Mutations in a nanobody directed at holo-[acyl-carrier-protein] synthase

The target was holo-[acyl-carrier-protein] synthase from Erysipelotrichaceae.

Target sequence: MMRIGCDIVQIQRIRSSLAHKILSENEQRIYQTLKEQRAIEFLAGHFAAKEAVFKTLDKPVDFKDIEITYDQMGRPICNIENVQISISHEKEYAMAVALRVFL

Starting nanobody, numbered sequentially along the chain: QVQLVESGGGLVQAGDSLTLSCAASGRGVTVFDVGWFRQHPGKEREFVASINWFRGITYYADSVKGRFTISRDDVKNMVYLQMNSLKPEDTAVYYCAAQHRRGRLTTVSSDNYWGQGTQVTVSS

Computed backbone of the complex, before any changes:
Amino acid sequence: MMRIGCDIVQIQRIRSSLAHKILSENEQRIYQTLKEQRAIEFLAGHFAAKEAVFKTLDKPVDFKDIEITYDQMGRPICNIENVQISISHEKEYAMAVALRVFL
Amino acid sequence: QVQLVESGGGLVQAGDSLTLSCAASGRGVTVFDVGWFRQHPGKEREFVASINWFRGITYYADSVKGRFTISRDDVKNMVYLQMNSLKPEDTAVYYCAAQHRRGRLTTVSSDNYWGQGTQVTVSS
């Protein structure tokens, strides 16, 4: 059995002041090294991904406890067991998909 | 645990304005929406207004549209309800509410977090 979540967000709706609510400590360290445009895209993309992941879960979690990292191929990986994600950006939008696999 | 503390209630005259504040604190679950409900004497709580923390999208009950404005301060974790053109019918205990599930915060649910309430009294 599988559960899918997706989310789309206008990048500008996600204010930089929300970073402490959205990002884990490790993600915040990376975020702070990015130039303005890249930082906005990073924050919005991670928000969309965490929204998508949240839609696949049975219990609420804190977004700060969901951590997104990248593998050697640049693919996003989340720390939630049995959940895979993908993130895309196009101009003013970020979108993400999350797939949770049940056994 | 999410904790909500309301402030700003009081006694005002019809036609006056008043601002309610809700301070949110705590950790452990992401809160998506924060809003206001009110309870008239002898009645159940009814929806007033809500805002999505991240997207800033707002919803209003028909009885307050155009008079009330909900807003957020995402640095201070505050939600405000600006109440203009107050009427005696607005007299109620106003409760701050928050939810950790997706969807609009427009109905009472057992999943909601609630403040203790603040009294607003509008005299004619």

All structures and effects described here were computed, not measured by experiment.

The first variant, G28W+F32Y+R102N, altered CDR1 and CDR3. Nanobody G28 grazed target V61 and D62, F32 lay against target E51, F54 and F63, and R102 formed a salt bridge with target E51 beside F54 and K55. With these mutations in place, predicted binding was far weaker than for the starting design, which remained the baseline. No reliable binding mode emerged. Added bulk in CDR1 may have crowded the interface, but no single mutation could be blamed.

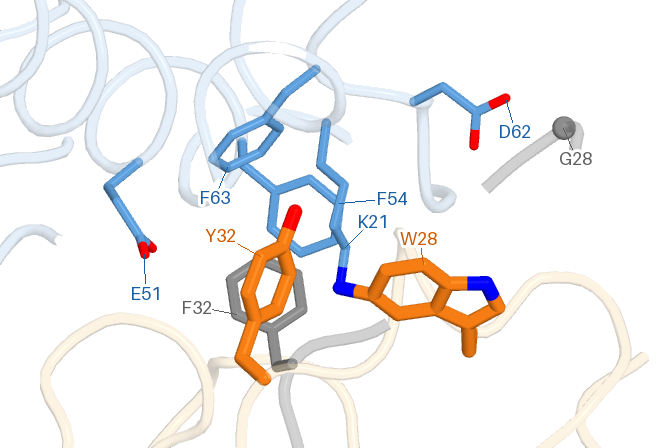
F32Y and G28W near target E51, F54, D62 and F63, with old side chains gray, new ones orange and target residues blue. Only one of the repeated predictions is pictured each time, with dashes for its possible hydrogen bonds; the text counts only contacts that most of the models share.

W53V+R55K+R102P changed CDR2 along with R102. Nanobody W53 rested on target K21, while R55 paired with target D7 and hydrogen-bonded to the I8 backbone and, through its own backbone, to R13. Modelled engagement of the target intensified, and this variant became the baseline. V53 only brushed target L18. The new lysine lost the I8 bond, kept the D7 and R13 links and settled against target V9 and F47. P102 contacted target E51, F54 and K55, and nanobody G28 gained a backbone bond to target D62. Removing a positive charge beside target K55 may have offset the lost E51 salt bridge, although the mutations were not tested separately.

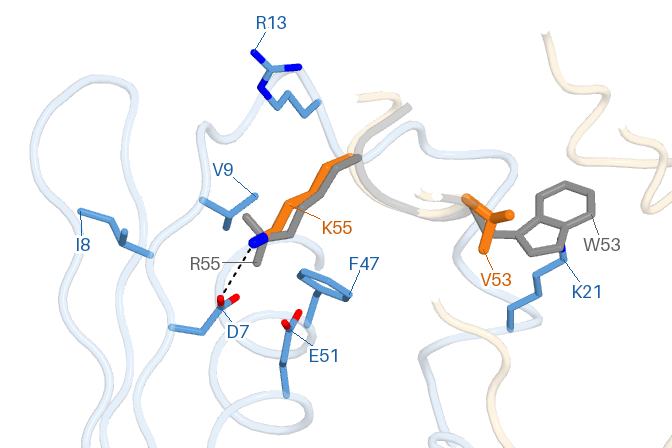
R55K and W53V with target D7, V9, R13, K21 and F47.

G28Q+T30L+F54Y came next. Besides the G28 bond, it involved nanobody T30, which hydrogen-bonded to the backbone of target V61 and F63 and touched the F63 side chain, and nanobody F54, which sat among target I22, F47 and F63. The expected effect on affinity was severely detrimental, and the baseline stood. The complex could not be modelled with confidence. Leucine lacks threonine's hydroxyl, while tyrosine brings one to a nonpolar patch, and either could have been costly.

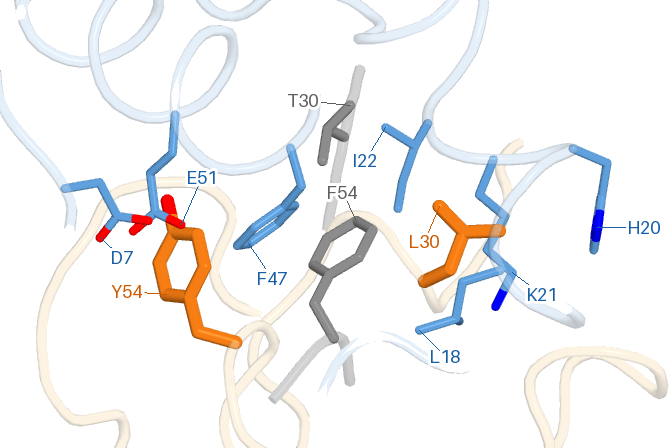
F54Y and T30L, laid onto the earlier design's pose, with target L18, I22 and F47.

T30Y+F32W+R101T enlarged the nanobody residues flanking target F63 and replaced R101, which only skimmed target F54. Binding was predicted to be much weaker than for the baseline, and the variant was dropped. Its placement was uncertain, perhaps because larger rings did not fit where CDR1 ran close to the target.

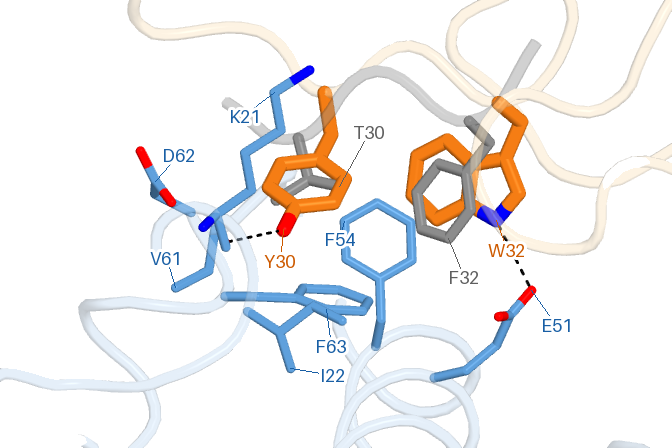
T30Y and F32W with target E51, F54, V61 and F63.

T30H+I57E+P102W touched all three CDRs. Nanobody T30 held the target backbone at V61 and F63, I57 leaned on target R13, and P102 met target E51, F54 and K55. Computed engagement waned sharply, so the baseline was kept. No dependable complex was obtained. Glutamate might have complemented target R13, but any such benefit could have been masked by the bulkier residues at nanobody positions 30 and 102.

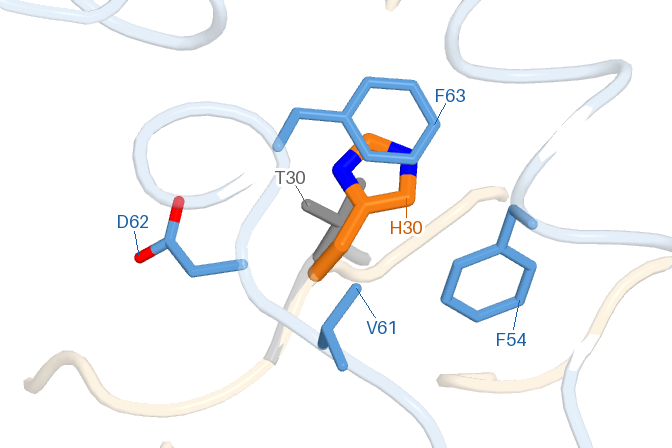
T30H with target F54, V61, D62 and F63.

T30N+K55W replaced the same threonine and the nanobody lysine that paired with target D7. The predicted effect on affinity was strongly detrimental, and neither mutation was retained. The model gave no trustworthy arrangement. Tryptophan cannot form a salt bridge, and asparagine, though polar, lacks the branched shape that may have suited threonine to target F63.

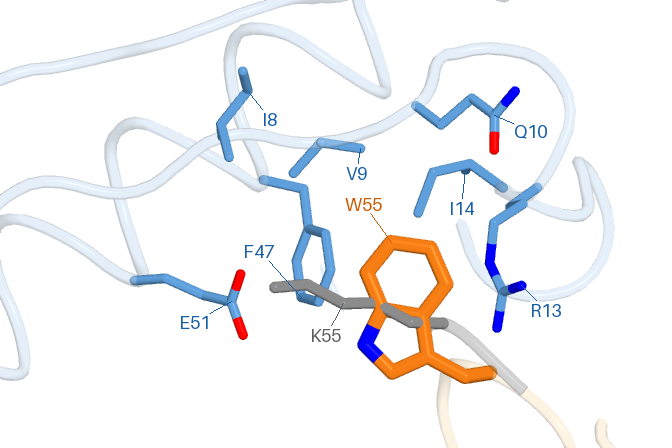
K55W with target V9, R13, F47 and E51.

In V29Y+F54I, the nanobody gave up a valine touching target P60 and the ring lodged among target I22, F47 and F63. With this pair in place, modelled binding was far weaker, leaving the baseline unchanged. Y29 reached target P60 and V61, but nanobody G28 and T30 lost their bonds to target D62 and V61. I54 touched target L18 and F47 but not I22 or F63. A new salt bridge from nanobody K55 to target E51 apparently could not compensate for a displaced CDR1 and a less well filled patch.

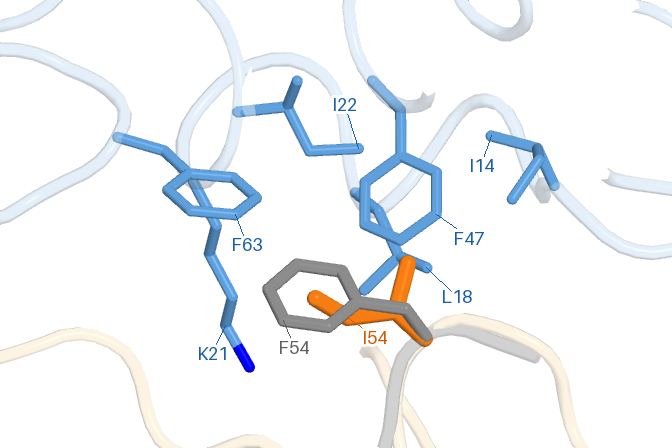
F54I with target L18, I22, F47 and F63.

N52S+H100Y+S110P changed nanobody H100, which lay against target P60, and two residues without persistent target contacts. Predicted engagement fell steeply, and the variant was set aside. It had no well-defined position on the target. Tyrosine may have been too long, or the other mutations may have reshaped their loops; the contacts did not settle the question.

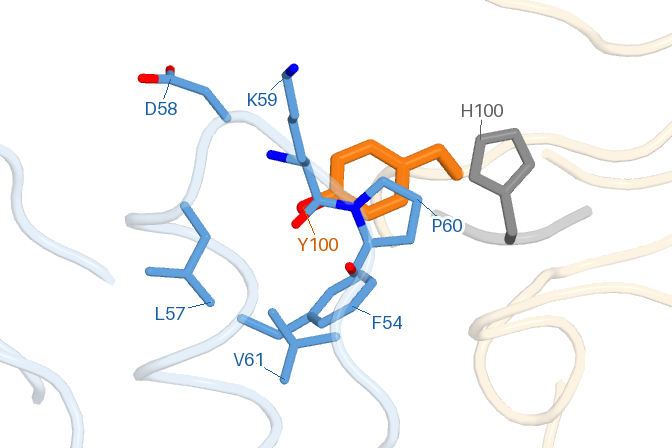
H100Y with target F54, K59, P60 and V61.

V29W+T30R replaced the neighbouring nanobody residues that faced target P60, V61 and F63. The computed effect on affinity was highly detrimental, and the baseline stayed. W29 made only glancing contact with target P60. R30 gained a salt bridge to target E51 and still touched F63, but the CDR1 bonds to the target backbone vanished, and nanobody F32 and F54 both left target F63. A close fit here seemed to matter more than an added charge pair.

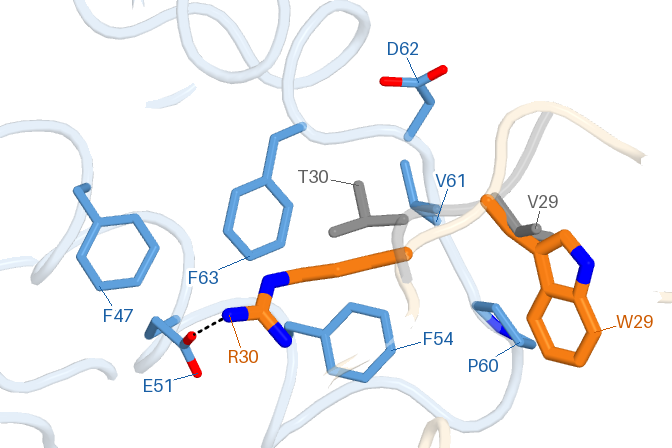
T30R and V29W with target E51, P60, V61 and F63.

V29A+I57H altered the nanobody residues resting on target P60 and R13, respectively. With both in place, predicted binding was stronger than for the baseline, and this variant took over that role. A29 touched target V61 as well as P60, and H57 stayed against target R13. Nanobody G28 lost its bond to target D62, and T30 kept its backbone-to-backbone bond with target V61 but lost the side-chain one. Alanine may have let CDR1 sit more snugly, though the contacts did not clearly explain the gain or assign it to either mutation.

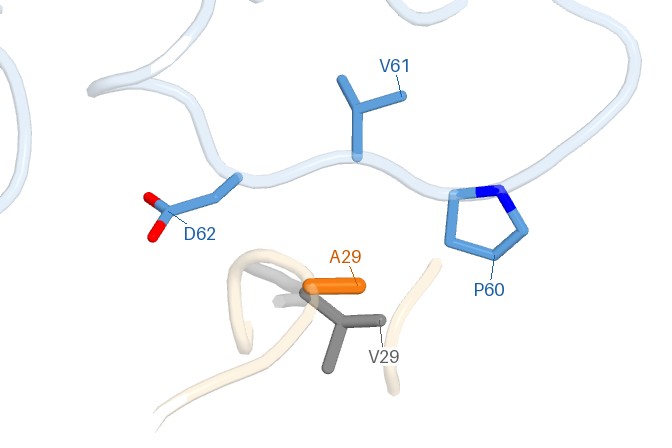
V29A with target P60, V61 and D62.

F32W+F54Y modified the two nanobody rings that converged on target F63, the first also touching target E51 and F54, the second I22 and F47. Modelled engagement waned markedly, and the new baseline held. Both replacements kept the same partners, while nanobody A29 lost target V61 and T30 regained its side-chain bond there. These small shifts hardly explained the loss; the larger, more polar rings may simply have fitted less well.

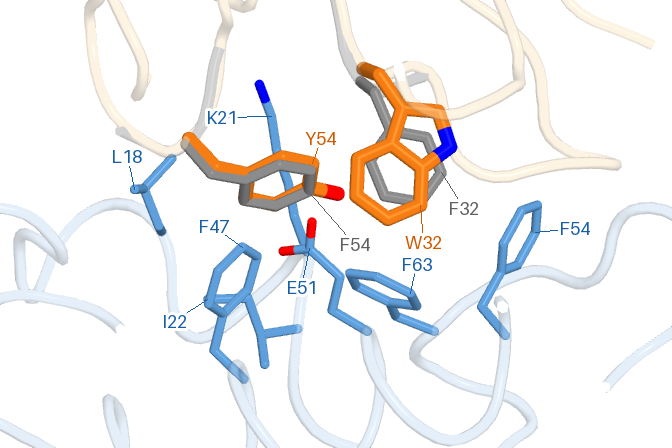
F54Y and F32W with target I22, F47, E51, F54 and F63.

G28T+R101I changed two nanobody residues that made only slight contact, with target D62 and F54 respectively. The expected effect on affinity was very detrimental, and both mutations were discarded. No binding mode could be assigned with confidence. The sparse original contacts offered no explanation, but glycine permits backbone angles that threonine disfavors, and CDR1 may have depended on them.

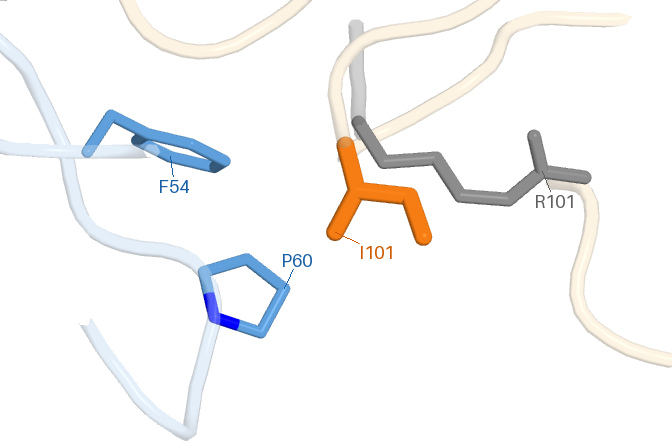
R101I, laid onto the earlier design's pose, with target F54 and P60.

T30I+P102Y replaced the nanobody threonine bonded to target V61 and F63 and the proline beside target E51, F54 and K55. Binding was computed to be far weaker than for the baseline, which was retained. I30 touched target F54 and F63 without hydrogen bonds, and Y102 lost target F54. Nanobody K55 gained a salt bridge to target E51, but A29 left target V61 and nanobody F54 left target F63. Extra nonpolar contact was probably a poor substitute for the bonds to the target backbone.

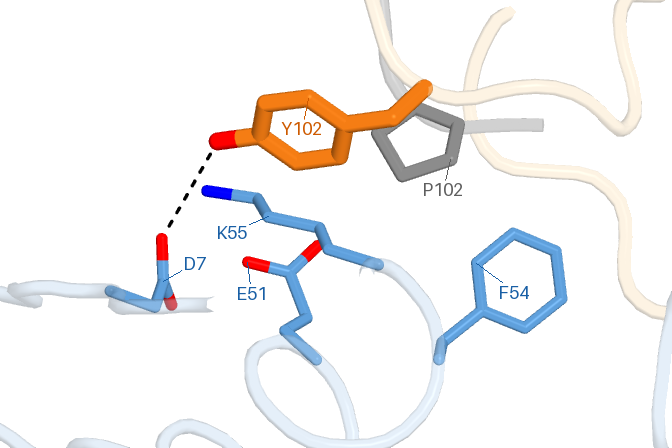
P102Y with target E51, F54 and K55.

G28Y+A29Y+T30I rewrote the stretch of CDR1 running along target P60 to F63. Predicted engagement dropped greatly, and the variant was not kept. Neither tyrosine found a lasting partner, I30 again touched target F54 and F63 without hydrogen bonds, and nanobody F54 lost target F63. The bulky side chains probably kept this stretch from lying close to the target loop.

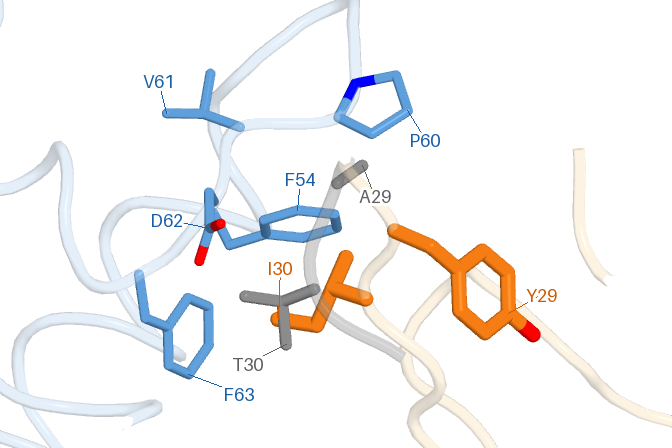
T30I and A29Y with target F54, P60, V61 and F63.

T30N+F54L+K55V altered nanobody contacts with the target's V61 backbone, its I22, F47 and F63 patch, and D7. The modelled effect on affinity was heavily detrimental, so the baseline continued. The bound arrangement was unresolved. Losing an aromatic ring and a salt bridge together plausibly weakened the hold of CDR2, though T30N could also have contributed.

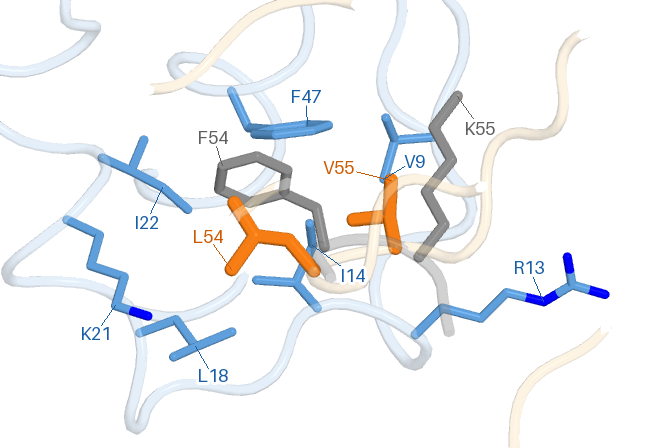
F54L and K55V with target V9, R13, I22 and F47.

G28L+K55Y exchanged the nanobody glycine near target D62 and the lysine spanning target D7, V9 and F47. With these in place, predicted binding was much weaker, and the baseline was unaltered. No credible complex resulted. Tyrosine could offer nonpolar surface but no positive charge for target D7, and leucine may have restricted the CDR1 backbone.

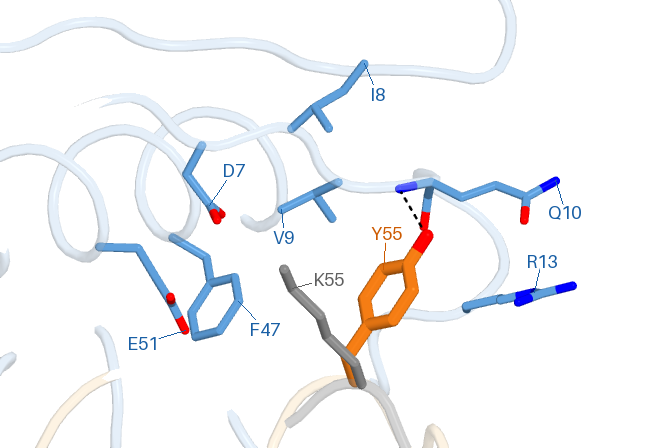
K55Y with target D7, V9, R13 and F47.

G28N+F32I+H100I changed the nanobody residues near target D62, against target E51, F54 and F63, and on target P60, respectively. Computed engagement waned substantially, and the mutations were not adopted. N28 merely grazed target V61 and D62, I32 lost target E51, and I100 kept target P60. Nanobody T30 traded its backbone bond with target V61 for a bond to D62, and A29 lost target P60 and V61. CDR1 appeared to have slipped, at a cost that new contacts from nanobody F54 to target L18 and K21 did not repay.

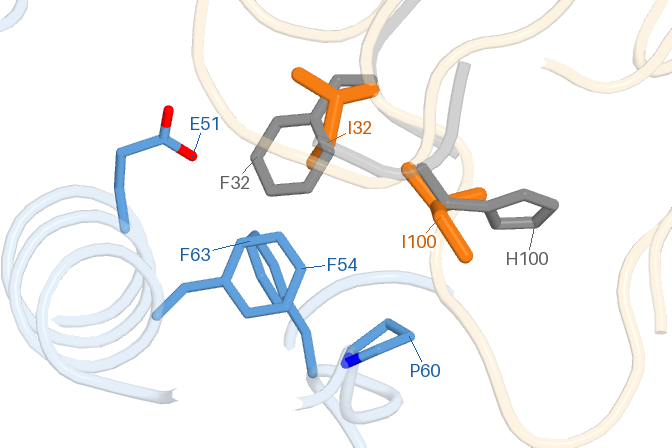
F32I and H100I with target E51, F54, P60 and F63.

The best design overall was V29A+W53V+R55K+I57H+R102P, with a confidently modelled interface and predicted binding far stronger than at the start.

Final sequence: QVQLVESGGGLVQAGDSLTLSCAASGRGATVFDVGWFRQHPGKEREFVASINVFKGHTYYADSVKGRFTISRDDVKNMVYLQMNSLKPEDTAVYYCAAQHRPGRLTTVSSDNYWGQGTQVTVSS

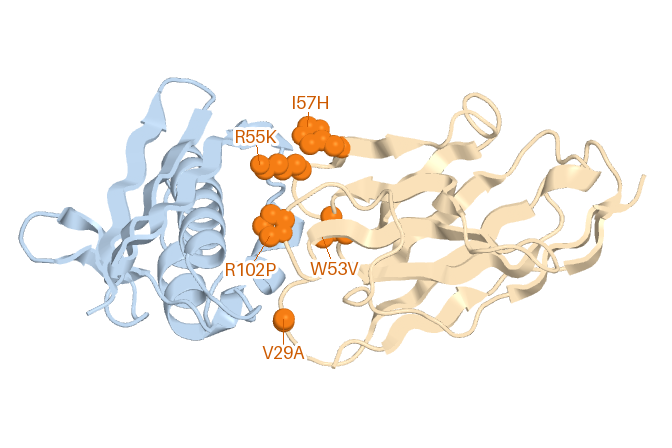
The whole final complex, with the target pale blue, the nanobody pale orange and side chains that differ from the start as orange spheres.

The predictions favored a compact CDR1 along target P60 to F63, with glycine at nanobody position 28, alanine at 29 and threonine at 30, bonded to the target backbone. They favored phenylalanine at nanobody positions 32 and 54, covering target F63 and the nearby F54, F47 and I22. Target D7 was best met by lysine at nanobody position 55, and the target's E51, F54 and K55 surface by a small, uncharged proline at 102. Nanobody H57 and H100 lay against target R13 and P60, while framework D74 bonded to target R15 and S17 and framework N77 to K21, although the framework was never varied.

The predictions disfavored bulky residues at nanobody positions 28 to 30, aromatic residues at 102, loss of the charge at 55, and any replacement tried for T30 or either phenylalanine. New salt bridges to target E51 did not rescue variants that lost the CDR1 bonds to the target backbone. Because every variant combined mutations, these preferences were inferred from recurring patterns and not established for any residue alone.